# A nanobody against a plant acyl carrier protein

The target is an acyl carrier protein from flowering plants: MSSTFASSPLPMTLQCTSSMRNKSTTLYLHNNLSAKAQPETLEVVQEIIAKQLSLEQSAVIPQTKFSDLGADSLDTVEIMMALEEKFGVSIGEGGAEGISTVQDAADLIEKVKASSAS

The starting binder is a nanobody (VHH): QVQLVETGGGLVQAGGSLRLSCAASGNTSSIEVYGWFRQAPGKQRELVAAINREGRTKYADSVKGRFTISRDNTKGSVYLQMNSLKPEDTAVYYCAAFTFGESNFLKSYWGRGTQVTVSS

Residues are numbered sequentially along each chain, not by an antibody scheme. All structures and binding outcomes here are computed estimates, and none has been measured.

The site centers on a target helix where L74, V77, M80 and M81 lie among acidic residues, and extends into the loop around A96 to I99. The nanobody's CDR1 and CDR2 loops meet the start of that helix, while CDR3 reaches from the helix to the loop. Each variant is built on and compared with the current lead, initially the starting binder.

## The helix face

The first variant, V33I, R56T and K107R, is predicted to bind more weakly. In CDR1, I33 keeps valine's contacts with target S73, L74 and V77. In CDR2, T56 gives up the salt bridge to target D72, while R107 in CDR3 gains one to target E97. Binder N52 also loses its hydrogen bond to target S73, and no single change can be blamed.

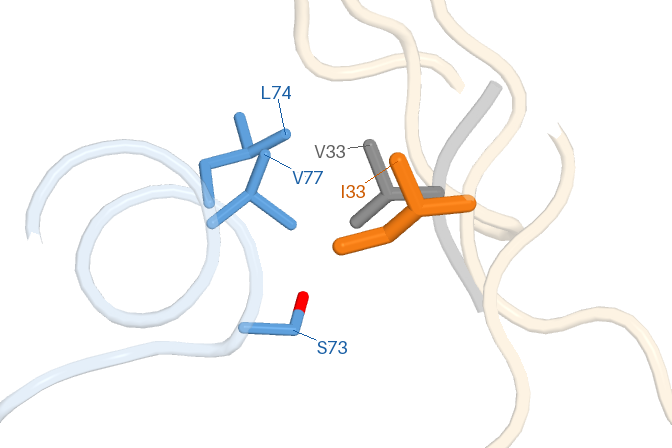
V33I beside target S73, L74 and V77, with the old side chain gray, the new one orange and target residues blue. Throughout, dashed lines are the polar contacts of just the one model drawn; the text counts only contacts that most of the models share.

F98I, S103G and L106M, all in CDR3, are disfavored by the calculation. I98 still meets target V77, but M106 keeps target M80 while letting go of T76, and G103 has no steady partner. Binder F105 also slips off target F66 and I99, suggesting a less snug CDR3.

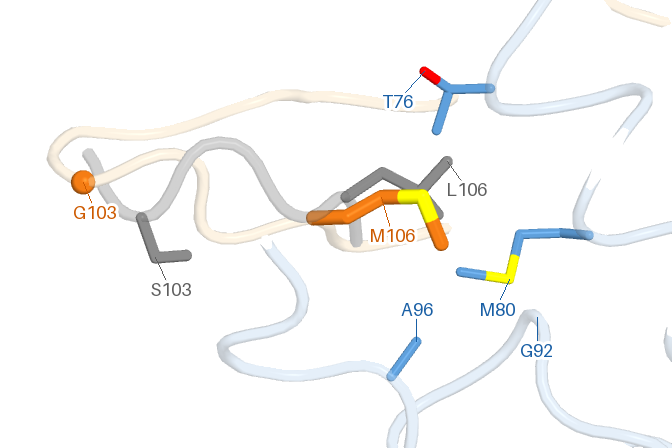
L106M and S103G near target T76, M80, G92 and A96, with the old binder laid onto the new pose.

Pairing N52H with L106M is computed to be unfavorable. Histidine preserves asparagine's hydrogen bond to target S73 and its contact with L74. M106 again loses target T76, and binder S108 loses its backbone-to-backbone hydrogen bond with target G92, so the cost may lie in CDR3.

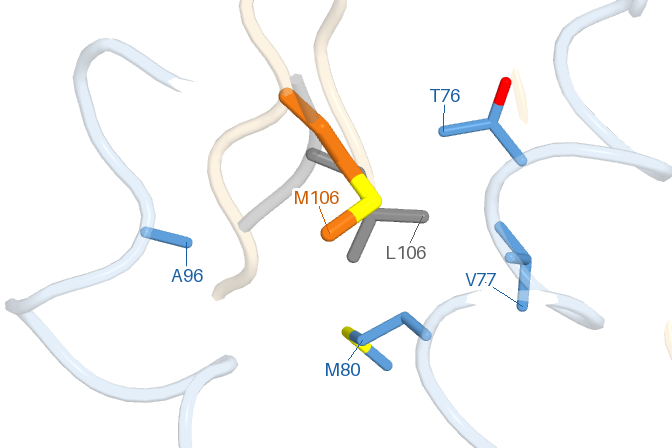
L106M beside target T76, V77, M80 and A96.

K58R with N104D leaves predicted binding about the same. In CDR2, lysine already pairs with target E78, and arginine's broader charged group also reaches target D72 and D75. Binder D104 only grazes the target loop. The added salt bridges bring no net gain in this pairing, and the starting binder remains the current lead.

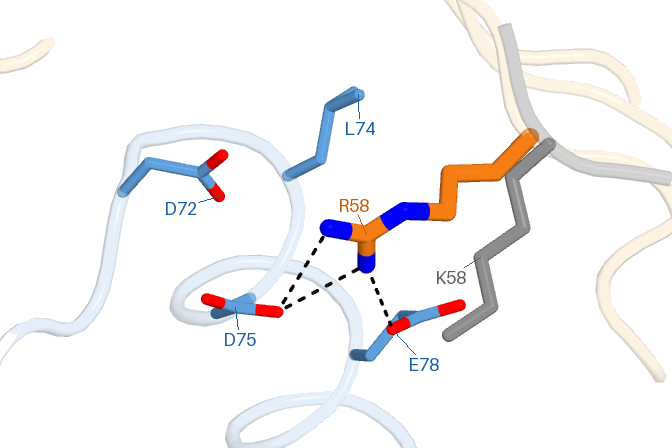
K58R among target D72, L74, D75 and E78.

## CDR3 and its neighbors

With N52H and F105R, the nanobody is predicted to bind much more weakly. Binder F105 lies against target F66, M80, A96 and I99, a hydrophobic patch, whereas R105 rests only against target G98. H52 loses target L74, the pose shifts, and binder S108 loses its backbone pairing with target G92. Little appears to replace the lost packing in this model.

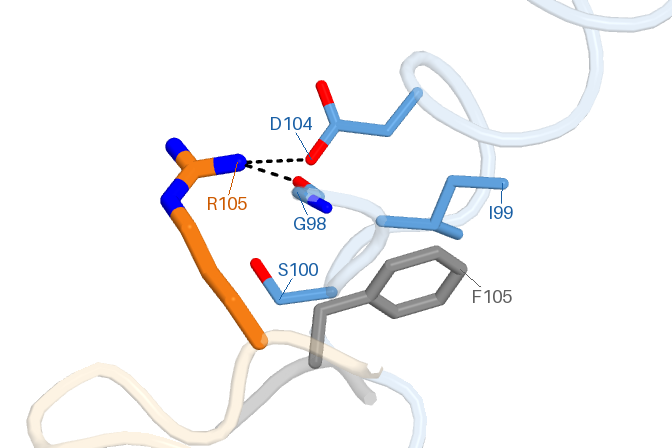
F105R near target G98, I99, S100 and D104, with the old binder laid onto the new pose.

The calculation disfavors E32D, R56S and K107I. The shorter D32 in CDR1 hardly reaches target S73, S56 cannot keep the salt bridge to target D72, and I107 trades contact with target G95 for a faint one with A96. The pose moves, perhaps because several peripheral contacts loosen together.

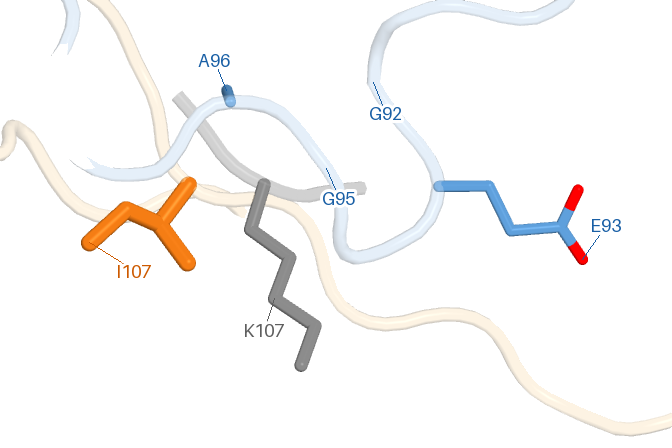
K107I near target G92, E93, G95 and A96.

A50R, S103G and N104R are predicted to weaken binding. In CDR2, R50 reaches much farther than alanine, lying against target L74 and forming a salt bridge with E78. G103 and R104 only skim the target loop, and binder K107 leaves target G95. These contacts do not clearly explain the decline.

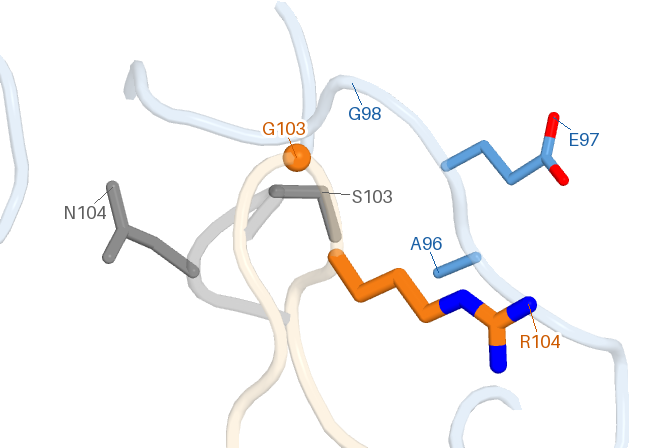
N104R and S103G near target A96, E97 and G98, with the old binder laid onto the new pose.

V33D, F98Y and F105L are strongly disfavored, and the complex cannot be modelled reliably. In the current lead, all three positions touch hydrophobic target residues. Putting aspartate where binder V33 meets target L74 and V77 is a plausible cost, since burying a charge is expensive, but the new contacts are unknown.

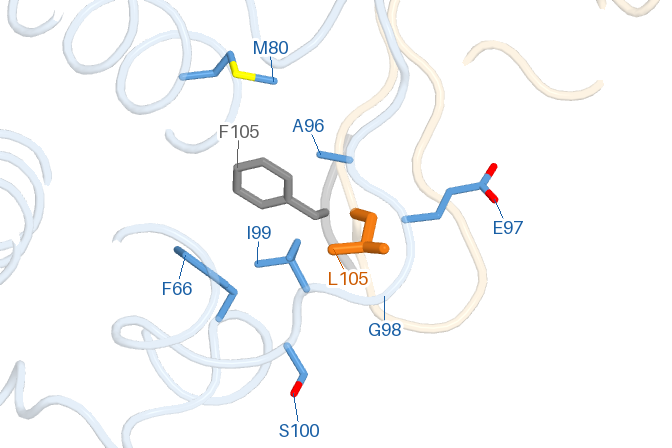
F105L near target F66, M80, A96 and I99, with the variant laid onto the earlier design's pose.

Combining F105R and L106M gives a nanobody predicted to bind more tightly. The pose shifts. R105 leaves phenylalanine's hydrophobic patch to lie along target E97, G98 and S100, hydrogen bonding to the G98 backbone and forming a salt bridge with target D104. M106 keeps leucine's contacts with target T76 and M80, adds V77 and I99, and pairs backbone to backbone with I99.

Each change has appeared in a disfavored variant with other partners, so they seem to cooperate: flexible methionine may take over the hydrophobic packing while arginine serves the polar surface. Both are carried forward in the new current lead.

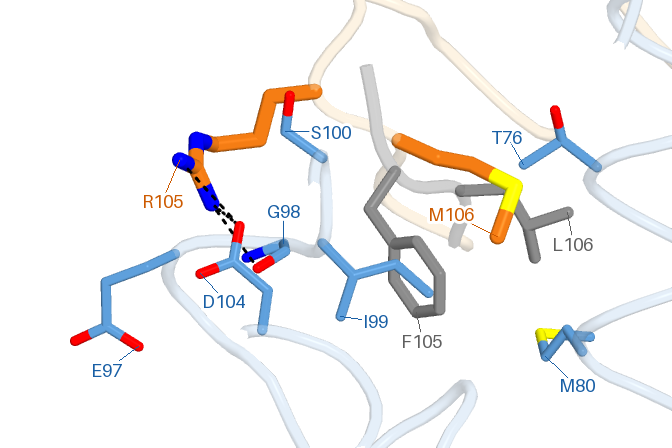
F105R and L106M against target T76, M80, G98, I99 and D104.

V33L with M106Q is computed to be highly unfavorable, and no dependable pose emerges. Glutamine resembles methionine in length, but its polar amide probably suits target V77, M80 and I99 poorly. Leucine may also fit less well than valine against the helix, and the two effects cannot be separated.

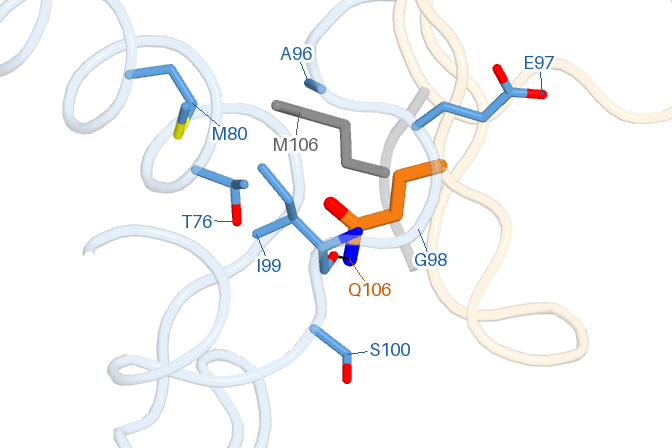
M106Q near target T76, M80 and I99.

The calculation favors K58R, S103D and K107Y. R58 keeps the salt bridges to target D75 and E78 that lysine makes in this pose. D103 retains serine's backbone hydrogen bond to target S100 and adds a salt bridge to target K65. Y107 extends lysine's contact with target E97 to G98. The new contacts point toward CDR3 as the source of the gain, though no change is isolated. All three join the current lead.

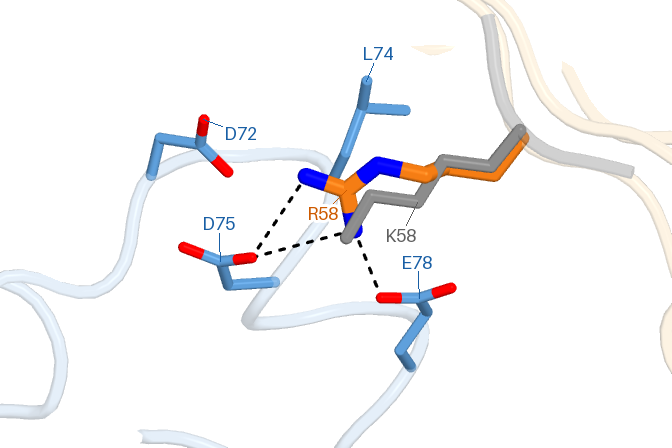
K58R beside target D72, L74, D75 and E78.

M106N and Y107N are predicted to bind far more weakly. N106 makes hydrogen bonds to the target loop's backbone but abandons methionine's contacts with target T76, V77 and M80. N107 loses target G98, and the pose shifts. Polar bonds appear to be a poor substitute for hydrophobic bulk at position 106.

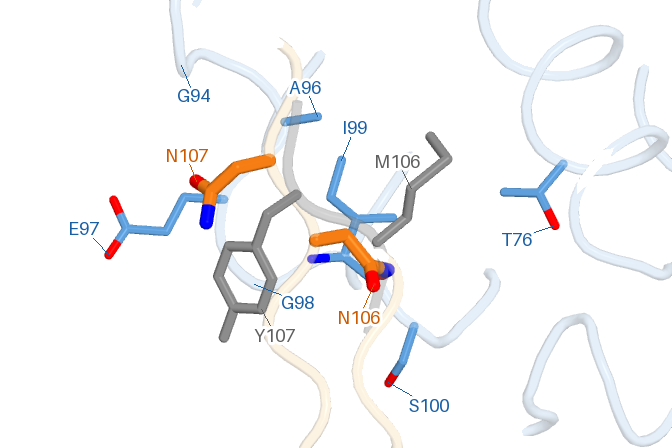
M106N and Y107N near target T76, E97, G98 and I99.

## The charged rim and the hydrophobic center

V33L, R56E and S108V are heavily disfavored. L33 touches the same target residues as valine. E56, however, replaces the salt bridge to target D72 with a nearby like charge, and V108 loses serine's hydrogen bond to the target G92 backbone. Repulsion probably contributes, though the other changes may too.

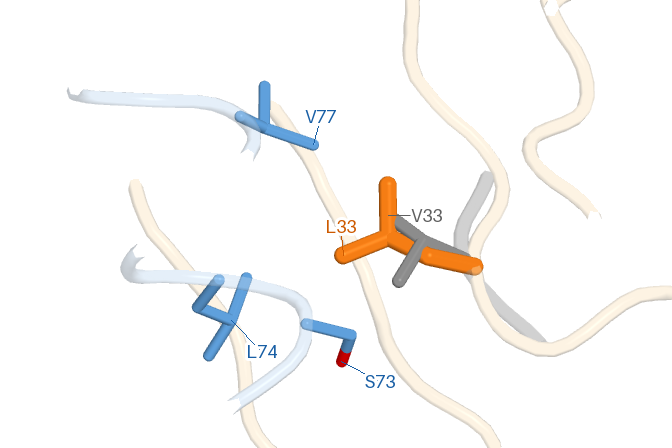
V33L against target S73, L74 and V77.

Predicted binding weakens with I51M, D103N and R105K. Position 51 in CDR2 remains marginal to the interface. Neutral N103 loses both the salt bridge to target K65 and the backbone bond to S100. K105 still pairs with target D104 but lacks arginine's hydrogen bond to G98 and its contact with I99, suggesting that charge is only part of arginine's role.

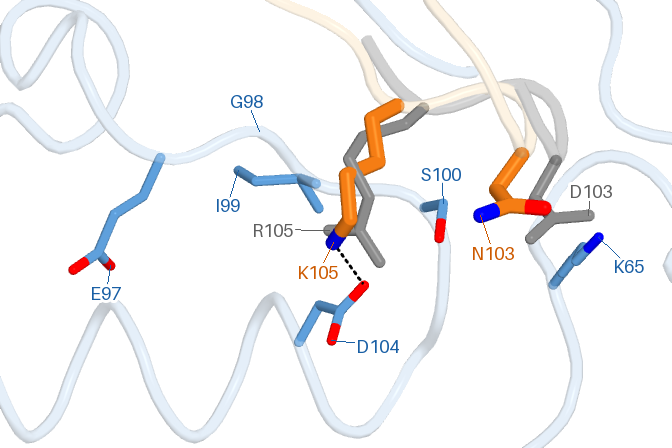
R105K and D103N near target K65, G98, S100 and D104.

R56L, M106E and Y107Q are computed to be very unfavorable. L56 stays against target L74 but cannot pair with D72, and Q107 only brushes the loop that tyrosine covers. E106 keeps the backbone bond to target I99 yet loses all of methionine's packing, as might be expected of a charge facing a hydrophobic patch.

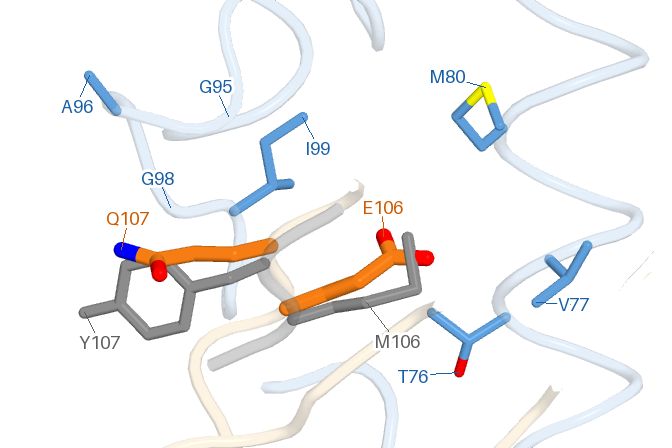
M106E and Y107Q near target T76, V77, M80, G98 and I99.

R105Q, M106L and Y107W are predicted to bind much more weakly. Q105 loses the salt bridge to target D104 and the hydrogen bond to G98. L106 holds the backbone bond to target I99, but its packing shrinks to M80. W107 spreads over target G95 to G98, evidently without compensating.

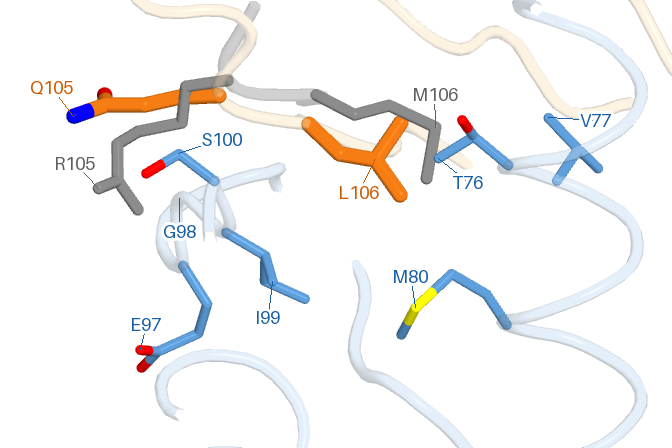
M106L and R105Q near target T76, V77, M80, G98 and I99.

The calculation strongly disfavors F98Y, R105A and S108N. Y98 keeps target V77 but loses M80, and A105 retains only a contact with target G98. N108 adds a hydrogen bond to the target G94 backbone, while binder D103 loses its bond to target S100. Removing the long arginine may loosen this whole stretch of CDR3.

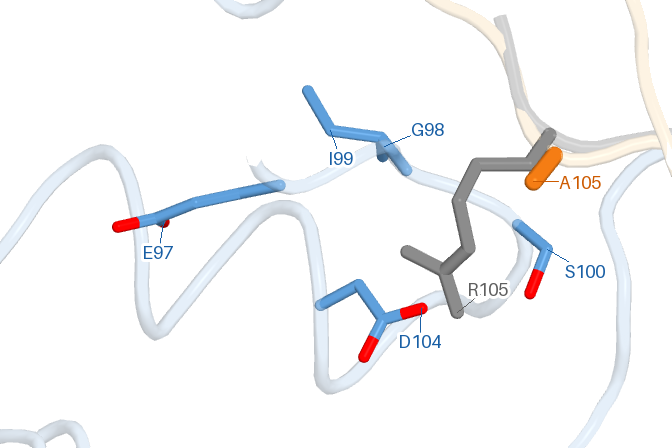
R105A beside target E97, G98, I99, S100 and D104.

R56K, R58P and F98D are computed to be highly unfavorable, with the nanobody's placement left uncertain. Proline cannot reproduce binder R58's salt bridges and may distort its strand. Aspartate at 98 would put a charge where phenylalanine meets target V77 and M80. Either explanation is an inference from the current lead's structure.

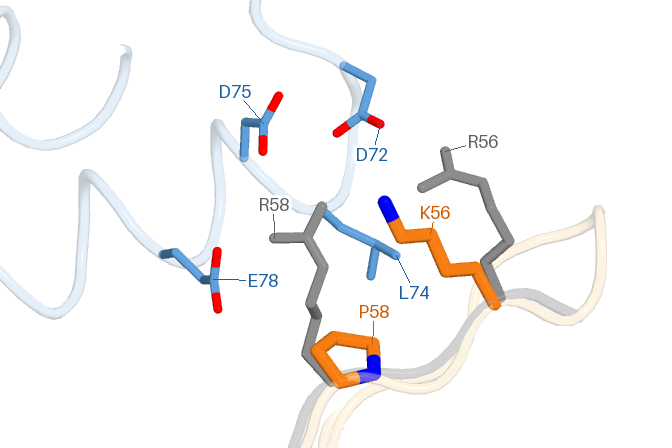
R58P and R56K near target D72, L74, D75 and E78, with the variant laid onto the earlier design's pose.

Y34M with R56N makes little difference to predicted binding, so the current lead stays. Neither residue at 34 in CDR1 steadily touches the target. N56 loses the salt bridge to target D72 and most contact with L74, but binder R58 picks up D72. The arginine at 56 therefore seems dispensable when its neighbor can cover for it.

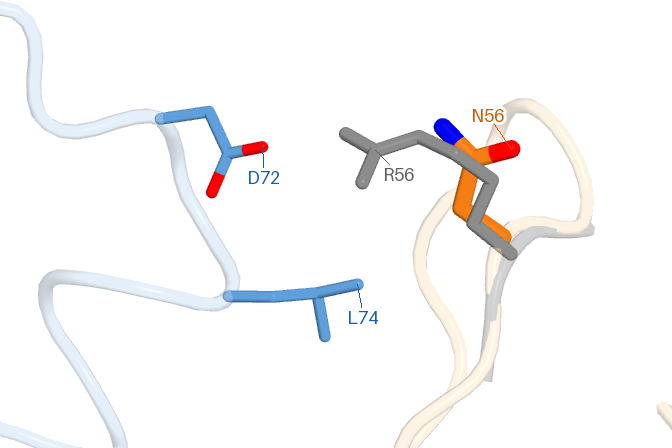
R56N near target D72 and L74.

## The whole interface

The best design carries K58R, S103D, F105R, L106M and K107Y. It is predicted to bind far more tightly than the starting nanobody, with a confidently modelled interface.

Its sequence is: QVQLVETGGGLVQAGGSLRLSCAASGNTSSIEVYGWFRQAPGKQRELVAAINREGRTRYADSVKGRFTISRDNTKGSVYLQMNSLKPEDTAVYYCAAFTFGEDNRMYSYWGRGTQVTVSS

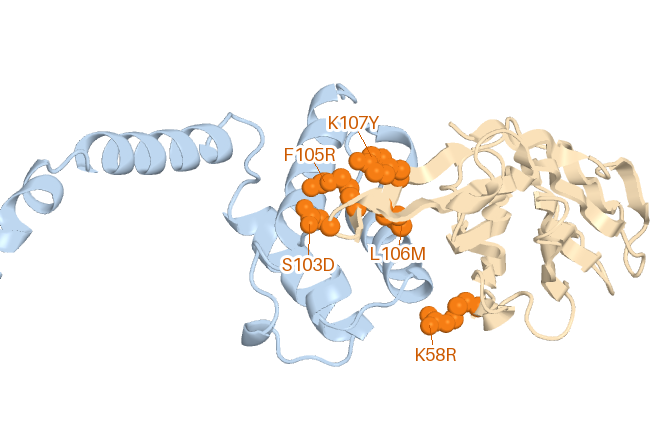
The final complex, with the target pale blue, the binder pale orange and side chains that differ from the start shown as orange spheres.

The predictions favor a hydrophobic center. Binder V33, F98 and M106 cover target L74, V77, M80 and I99, flanked by binder F100 and framework F37. Methionine at 106 is favored together with arginine at 105, which follows the target loop's backbone and reaches target D104.

Around that center, the predictions favor complementary charges: a basic residue at binder 58 for target D75 and E78, a positive partner for target D72 from 56 or 58, and aspartate at 103 for target K65. Tyrosine at 107 lies along the target loop, and serine at 108 hydrogen bonds to the target G92 backbone.

The calculations argue against polar or charged side chains at 33, 98 and 106, an acid at 56, and shortening or neutralizing R105. Because the changes come in groups, these preferences describe combinations more securely than single residues.